A minibinder against a bacterial methylated-DNA--protein-cysteine methyltransferase

The starting design is a 93-residue minibinder that lays a short strand, a helix and neighboring loops against a bacterial methylated-DNA--protein-cysteine methyltransferase. All structures and outcomes here come from computation, so they describe predicted interfaces rather than measured affinities.

Target sequence: MKQAEKDGDLVWATLQTAKGPVRVGWGKQGLSRIELGGSGKDSASIPDELKSLKQDLENFFSGRKTRFKVRLNLTDEPEFTRKVLLACARIPFGETRTYGDLAREVGNPRAARAVGQAMARNPIPVVIPCHRVLGSGGGLGGFGCGLDWKRFLLSLEGVSV

Starting design: QNFLEYDDPKGKKYSDNPDIMKILSYLFNIEDSEYSEDEVIEIIKNLDKELLDFLEDQLDDNLDYYKRKLSKKEYKKTKKVADRLKKAVKEAR

Folding the sequences together gives this model.
Amino acid sequence: MKQAEKDGDLVWATLQTAKGPVRVGWGKQGLSRIELGGSGKDSASIPDELKSLKQDLENFFSGRKTRFKVRLNLTDEPEFTRKVLLACARIPFGETRTYGDLAREVGNPRAARAVGQAMARNPIPVVIPCHRVLGSGGGLGGFGCGLDWKRFLLSLEGVSV
Amino acid sequence: QNFLEYDDPKGKKYSDNPDIMKILSYLFNIEDSEYSEDEVIEIIKNLDKELLDFLEDQLDDNLDYYKRKLSKKEYKKTKKVADRLKKAVKEAR
């Protein structure tokens, strides 16, 4: 059985935002975790790739249009979840999609509820922009990190909901 | 747009197959699925051998994931369904 990557195996950095701290967990295969509102000890030394990502995240949280250039570690995700997360990752800054849109994109138009469950379990929010996925009536739907964070992230991108 | 890279150590050659995605989405959301279990089992019966082998691996990976993520009560329900799907895979061979 493949072993899941544990939090103790990650290198951690924290950035502060107007809404609170954000923790970033970096593993051997790249970006493994982002925790909105997370706290914990930062690693004493972080790789250059994580320093660059932290700077990009700081720019994003300041309200700038930001494109992330980073390797993701999704190896521990089930295949359905991984496909949904990758479809979500293609949503551009300032744009939104519905859960049904993503279900159609992954070849399963009847799976909008399952897409919502996958979005709720997104290990890498912001970089995989689950906040850009809305309900079909334009409502917020759900968000694994709480709807206050979802509203905040959307407001940074100039999206009204 | 993001410029994202990722490794896929298992090789996901069959992950774009619509029937595989229907089966995996059903297991991921049993309580609210728009598919019935009978529909899912019928799809399994019609898969070729290569898709059956891929599906069996994915069912095992999904059970390991769910054991870590779900409550004991939820996992027991999901495991019962997954075991029935695995039986259908074995019978379809």

Binder residues 3 to 5 pair, backbone to backbone, with the target strand around Val70. On the binder's second helix, Met21, Ser25 and Phe28 gather around target Phe80, and the following loop reaches target Arg110 and Arg113. Each step edits the parent sequence, meaning the best binder so far, and is judged against it.

1. Y6F, S25V and Y35K together are predicted to destabilize the complex. In the parent sequence, Tyr6 rests against target Leu72 and Leu86, while Ser25 and Tyr35 hydrogen bond to target Asn108. The edits remove those hydroxyls and put a positive charge near target Arg110. The variant has no reliable pose, and no single edit can be blamed.

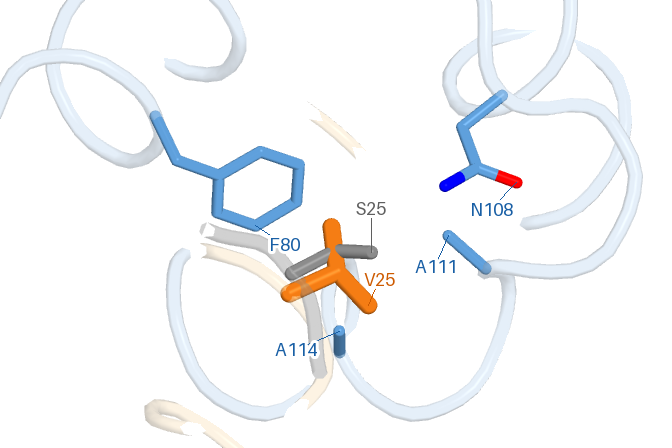
S25V beside target Phe80 and Asn108, with the old side chain gray, the new one orange and target residues blue. Here and below, any dashes link polar atoms that lie close in one sampled model; the text goes by what most predictions agree on, which may be fewer bonds.

2. D7I, P9L and L55A are predicted to destabilize the complex. Loop residue Asp7 forms a salt bridge with target Arg71, which isoleucine cannot do. Pro9 touches target Thr75, and Leu55, in the fourth helix, has no consistent target partner. Losing the charge pair may matter, but the variant cannot be placed with confidence.

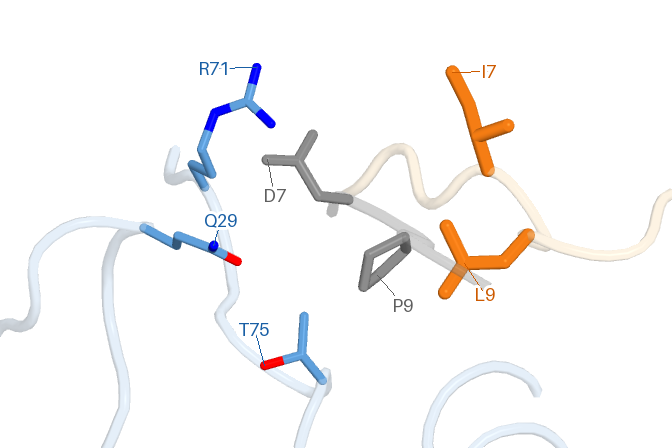
D7I and P9L near target Arg71 and Thr75, with the variant overlaid on the earlier pose.

3. F28M is predicted to stabilize the complex. The phenylalanine meets target Phe80, Ala114, Gln117, Ala118 and Arg121; methionine gives up Ala114 and Arg121 here and adds Thr81. Binder Glu34 also settles against target Arg113. A flexible nonpolar chain probably fits between these target helices more easily than a rigid ring. The edit is carried forward.

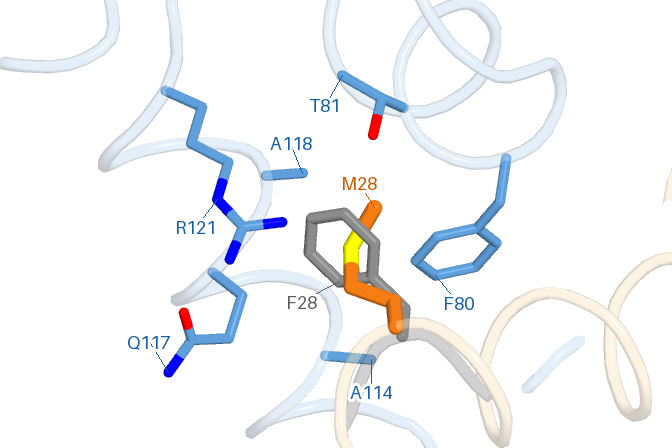
F28M among target Phe80, Thr81, Gln117 and Ala118.

4. E34D leaves predicted stability essentially unchanged. The shorter loop residue keeps its backbone hydrogen bond to target Arg110 and trades a hydrogen bond to the backbone of target Arg113 for a salt bridge with its side chain. Either acid seems to suit this basic patch, and the parent sequence retains Glu34.

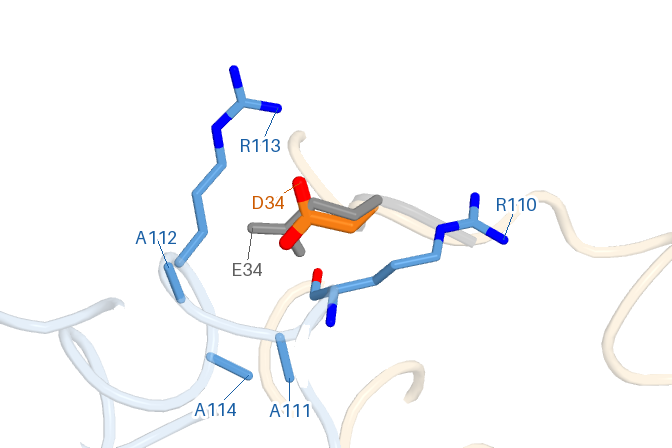
E34D beside target Arg110 and Arg113.

5. The combination of E39N, Y65L and L70P is predicted to destabilize the complex. In the third helix, Asn39 loses the salt bridge to target Arg110. In the fourth, Leu65 keeps target Pro78 but exchanges Glu77 for Thr81 and Arg121, while loop residue Pro70 meets target Ala120. Binder Met21 and Glu34 also lose backbone hydrogen bonds, so the cost may be spread across the interface.

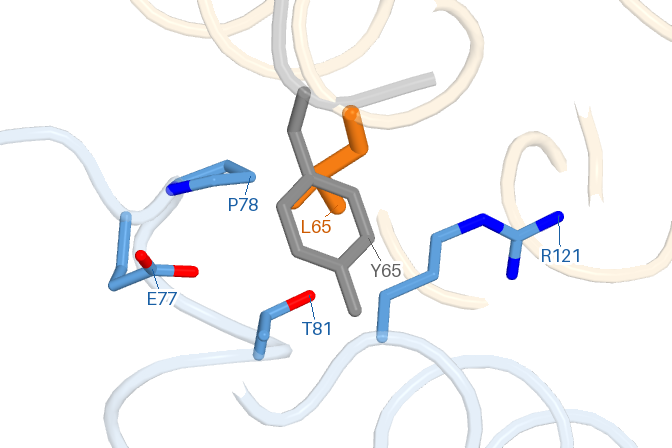
Y65L near target Glu77, Pro78, Thr81 and Arg121, with the old binder overlaid on the new pose.

6. E5W, K22H and S25W are predicted to destabilize the complex severely, and no dependable pose emerges. Strand residue Glu5 ordinarily pairs its charge with target Arg71, Lys22 only grazes target Asn108, and Ser25 lies against target Phe80. Tryptophan removes the charge at position 5 and plausibly crowds the helix contact at 25.

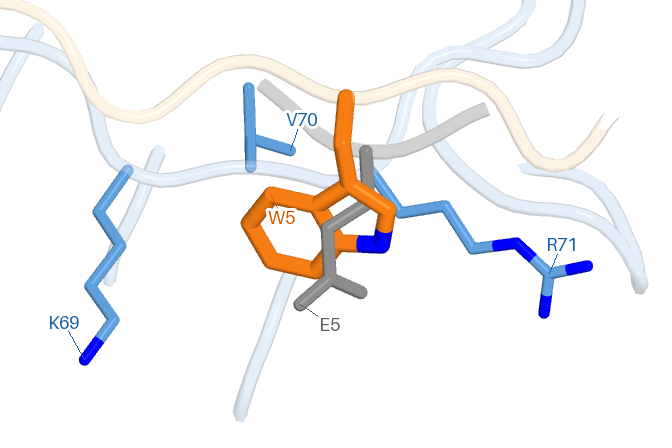
E5W beside target Lys69, Val70 and Arg71.

7. Y65F is predicted to destabilize the complex. The ring still meets target Pro78 but loses Glu77, and binder Met28 shifts from target Ala118 to Ala114. Since only a hydroxyl is removed, tyrosine's polar tip appears useful beside this acidic target loop.

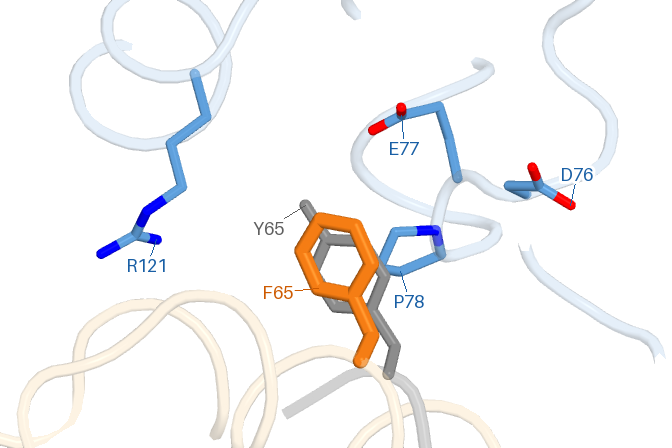
Y65F near target Glu77 and Pro78.

8. Together, E5V, Y6F and E34H are predicted to destabilize the complex greatly. They remove acids facing target Arg71, Arg110 and Arg113, along with the hydroxyl of a ring that touches target Leu86. Poorer charge complementarity is a reasonable guess, though there is no trustworthy pose to check it against.

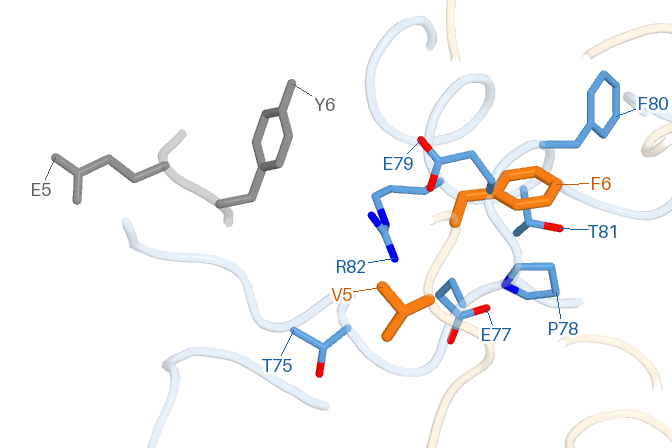
E5V and Y6F overlaid on the earlier pose, with target residues Thr75 through Arg82.

9. P18N, M28H and N29M are predicted to destabilize the complex strongly. Asn18, in the second helix, gains closer contact with target Gly107, and Met29, in the loop beyond, adds target Arg113. His28 keeps target Phe80 and Gln117 but swaps Thr81 and Ala118 for Ala114. A polar ring may suit this site poorly, although these modest contact changes hardly explain so large a loss.

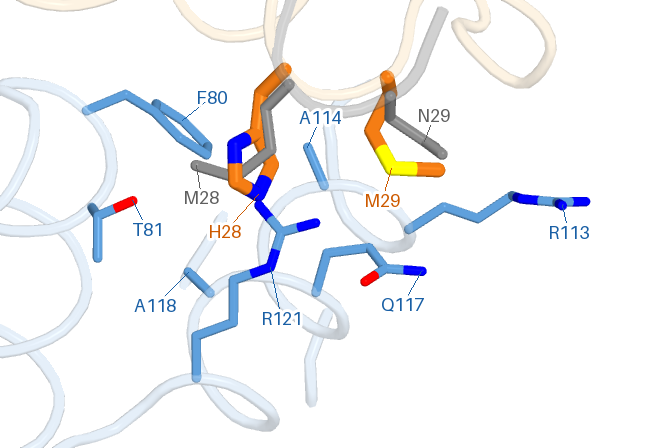
M28H and N29M among target Phe80, Arg113, Ala114 and Gln117.

10. S25E is predicted to destabilize the complex sharply. Serine tucks against target Phe80 and hydrogen bonds to Asn108, whereas the glutamate variant has no well-defined placement. Taken with the variants carrying valine or tryptophan here, this suggests little room for a larger side chain, and burying a charge could add to the cost.

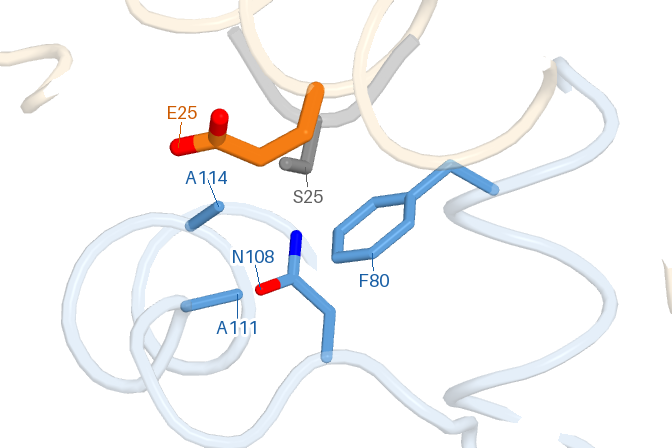
S25E among target Phe80, Asn108, Ala111 and Ala114.

11. N2Q, M21S and D32Q are predicted to destabilize the complex by a wide margin. In the parent sequence, Asn2 hydrogen bonds to the target backbone at Phe68 and Val127, Met21 covers target Glu79, Phe80 and Lys83, and Asp32 forms a salt bridge with target Arg113. The edits alter reach, nonpolar bulk and charge at once, and the uncertain pose cannot separate their effects.

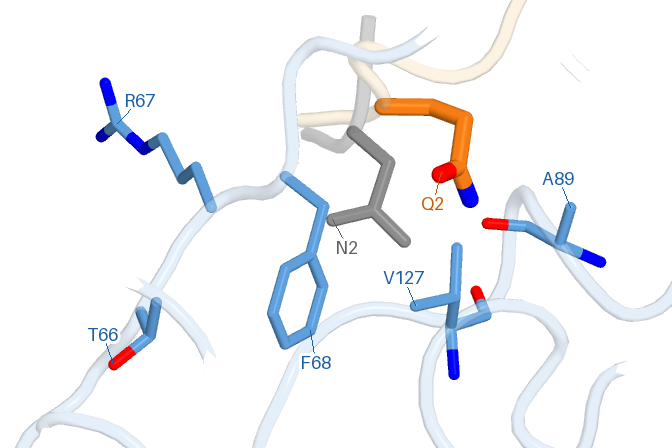
N2Q near target Phe68 and Val127, with the variant overlaid on the earlier pose.

12. Q1S, F3E and K22A are predicted to stabilize the complex. Glu3 preserves the strand pairing and adds salt bridges to target Arg67 and Lys69, while the Ser1 backbone hydrogen bonds to that same arginine. Ala22, like the lysine, only brushes target Asn108. Charge matching along the strand likely contributes, and the gain comes despite Ser25 losing its hydrogen bond to target Asn108. All three edits enter the parent sequence.

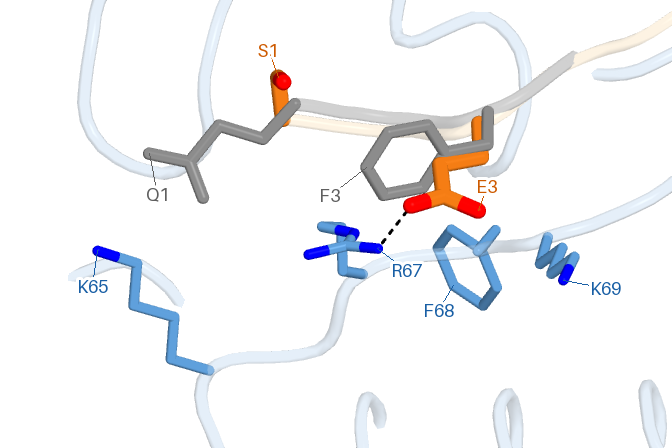
F3E and Q1S beside target Arg67, Phe68 and Lys69.

13. E3Y is predicted to destabilize the complex. Tyrosine still leans on target Lys69, but the salt bridges disappear, as does backbone pairing with target Val70. This isolated edit supports the idea that the basic target strand prefers an acid to an aromatic ring here.

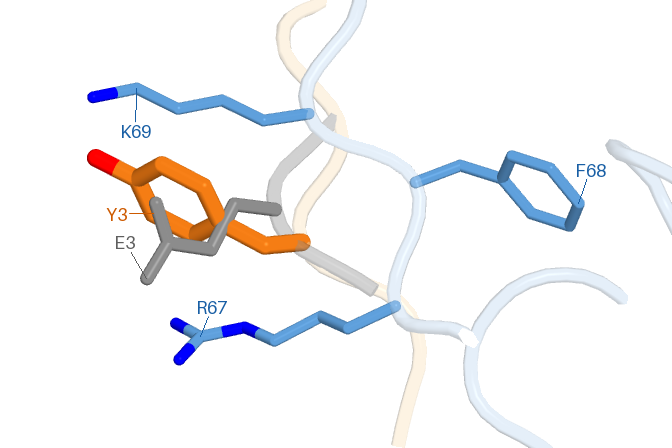
E3Y beside target Arg67, Phe68 and Lys69.

14. With Y6S, F54I and Q58M, predicted stability stays about level. Ser6 touches target Leu74 instead of Leu86. In the fourth helix, Met58 meets target Glu79, while position 54 still lacks a steady partner. Binder Asn62 and Tyr65 gain hydrogen bonds, but binder Asp61 approaches the like charge of target Glu79. Gains and losses may cancel, and the edits are not kept.

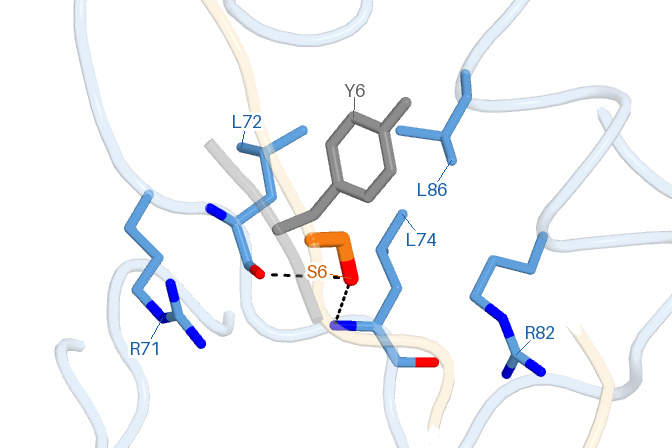
Y6S near target Leu74 and Leu86.

15. I30V, E34D and N62D are jointly predicted to stabilize the complex. Where Glu34 engages only target Arg110, Asp34 also nestles against Ala111 and Arg113 and hydrogen bonds to the target backbone at Arg113 and Ala114. That is the start of a helix, where exposed amides welcome a carboxylate. Asp62, in the fourth helix, settles against target Pro78, and loop position 30 still makes no lasting contact. Because E34D alone is neutral in step 4, the gain may depend on its companions or the changed parent sequence. All three edits are kept.

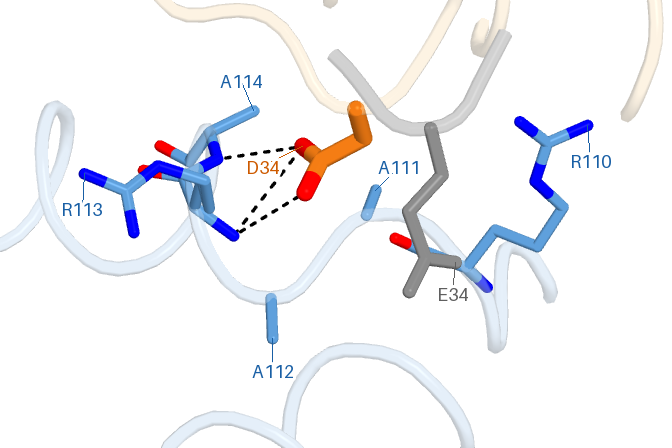
E34D beside target Arg110, Ala111, Arg113 and Ala114.

16. E3F, M28E and D32E are predicted to destabilize the complex. Phe3 loses its strand pairing and the salt bridge to target Arg67, and Glu32 scarcely engages target Arg113. Glu28 gains a hydrogen bond to target Thr81 and a salt bridge to Arg121, but leaves Gln117 and Ala118. The new polar contacts apparently do not repay these losses.

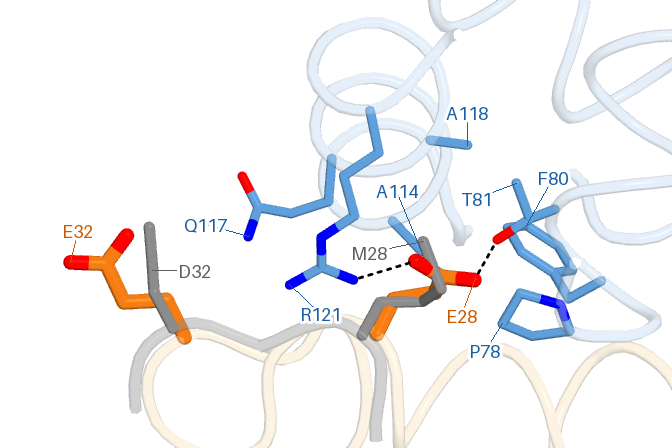
M28E and D32E with target Phe80, Thr81 and Arg121.

The best design is the parent sequence from step 15, carrying Q1S, F3E, K22A, F28M, I30V, E34D and N62D. Its interface is confidently modelled, and the complex is predicted to be far more stable than at the start.

Final design: SNELEYDDPKGKKYSDNPDIMAILSYLMNVEDSDYSEDEVIEIIKNLDKELLDFLEDQLDDDLDYYKRKLSKKEYKKTKKVADRLKKAVKEAR

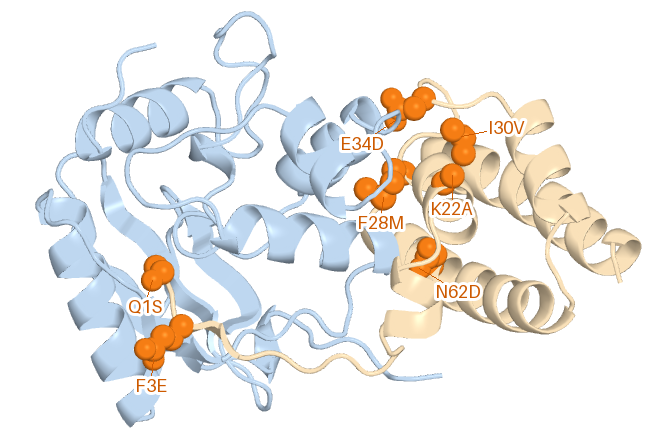
The whole final complex, with the target pale blue, the binder pale orange and side chains that differ from the start as orange spheres.

The predictions favor a binder that holds this target through a strand, a helix and an acidic loop. The strand pairs with the target backbone from Phe68 to Leu72, with Leu4 supplying nonpolar contact and acids at binder positions 3 and 7 facing target Arg67 and Arg71. The helix surrounds target Phe80 with flexible, nonpolar Met21 and Met28 and a small Ser25. Binder Asp32, Asp34 and nearby Glu39 complement target Arg110 and Arg113, while binder Tyr65 does best with its hydroxyl intact beside target Glu77 and Pro78.

Single edits argue most clearly against glutamate at binder position 25, tyrosine at 3, and phenylalanine at 28 or 65. With less certainty, the combined edits also disfavor bulk at 25, polar replacements for either methionine, and removing the acids that face the target's arginines.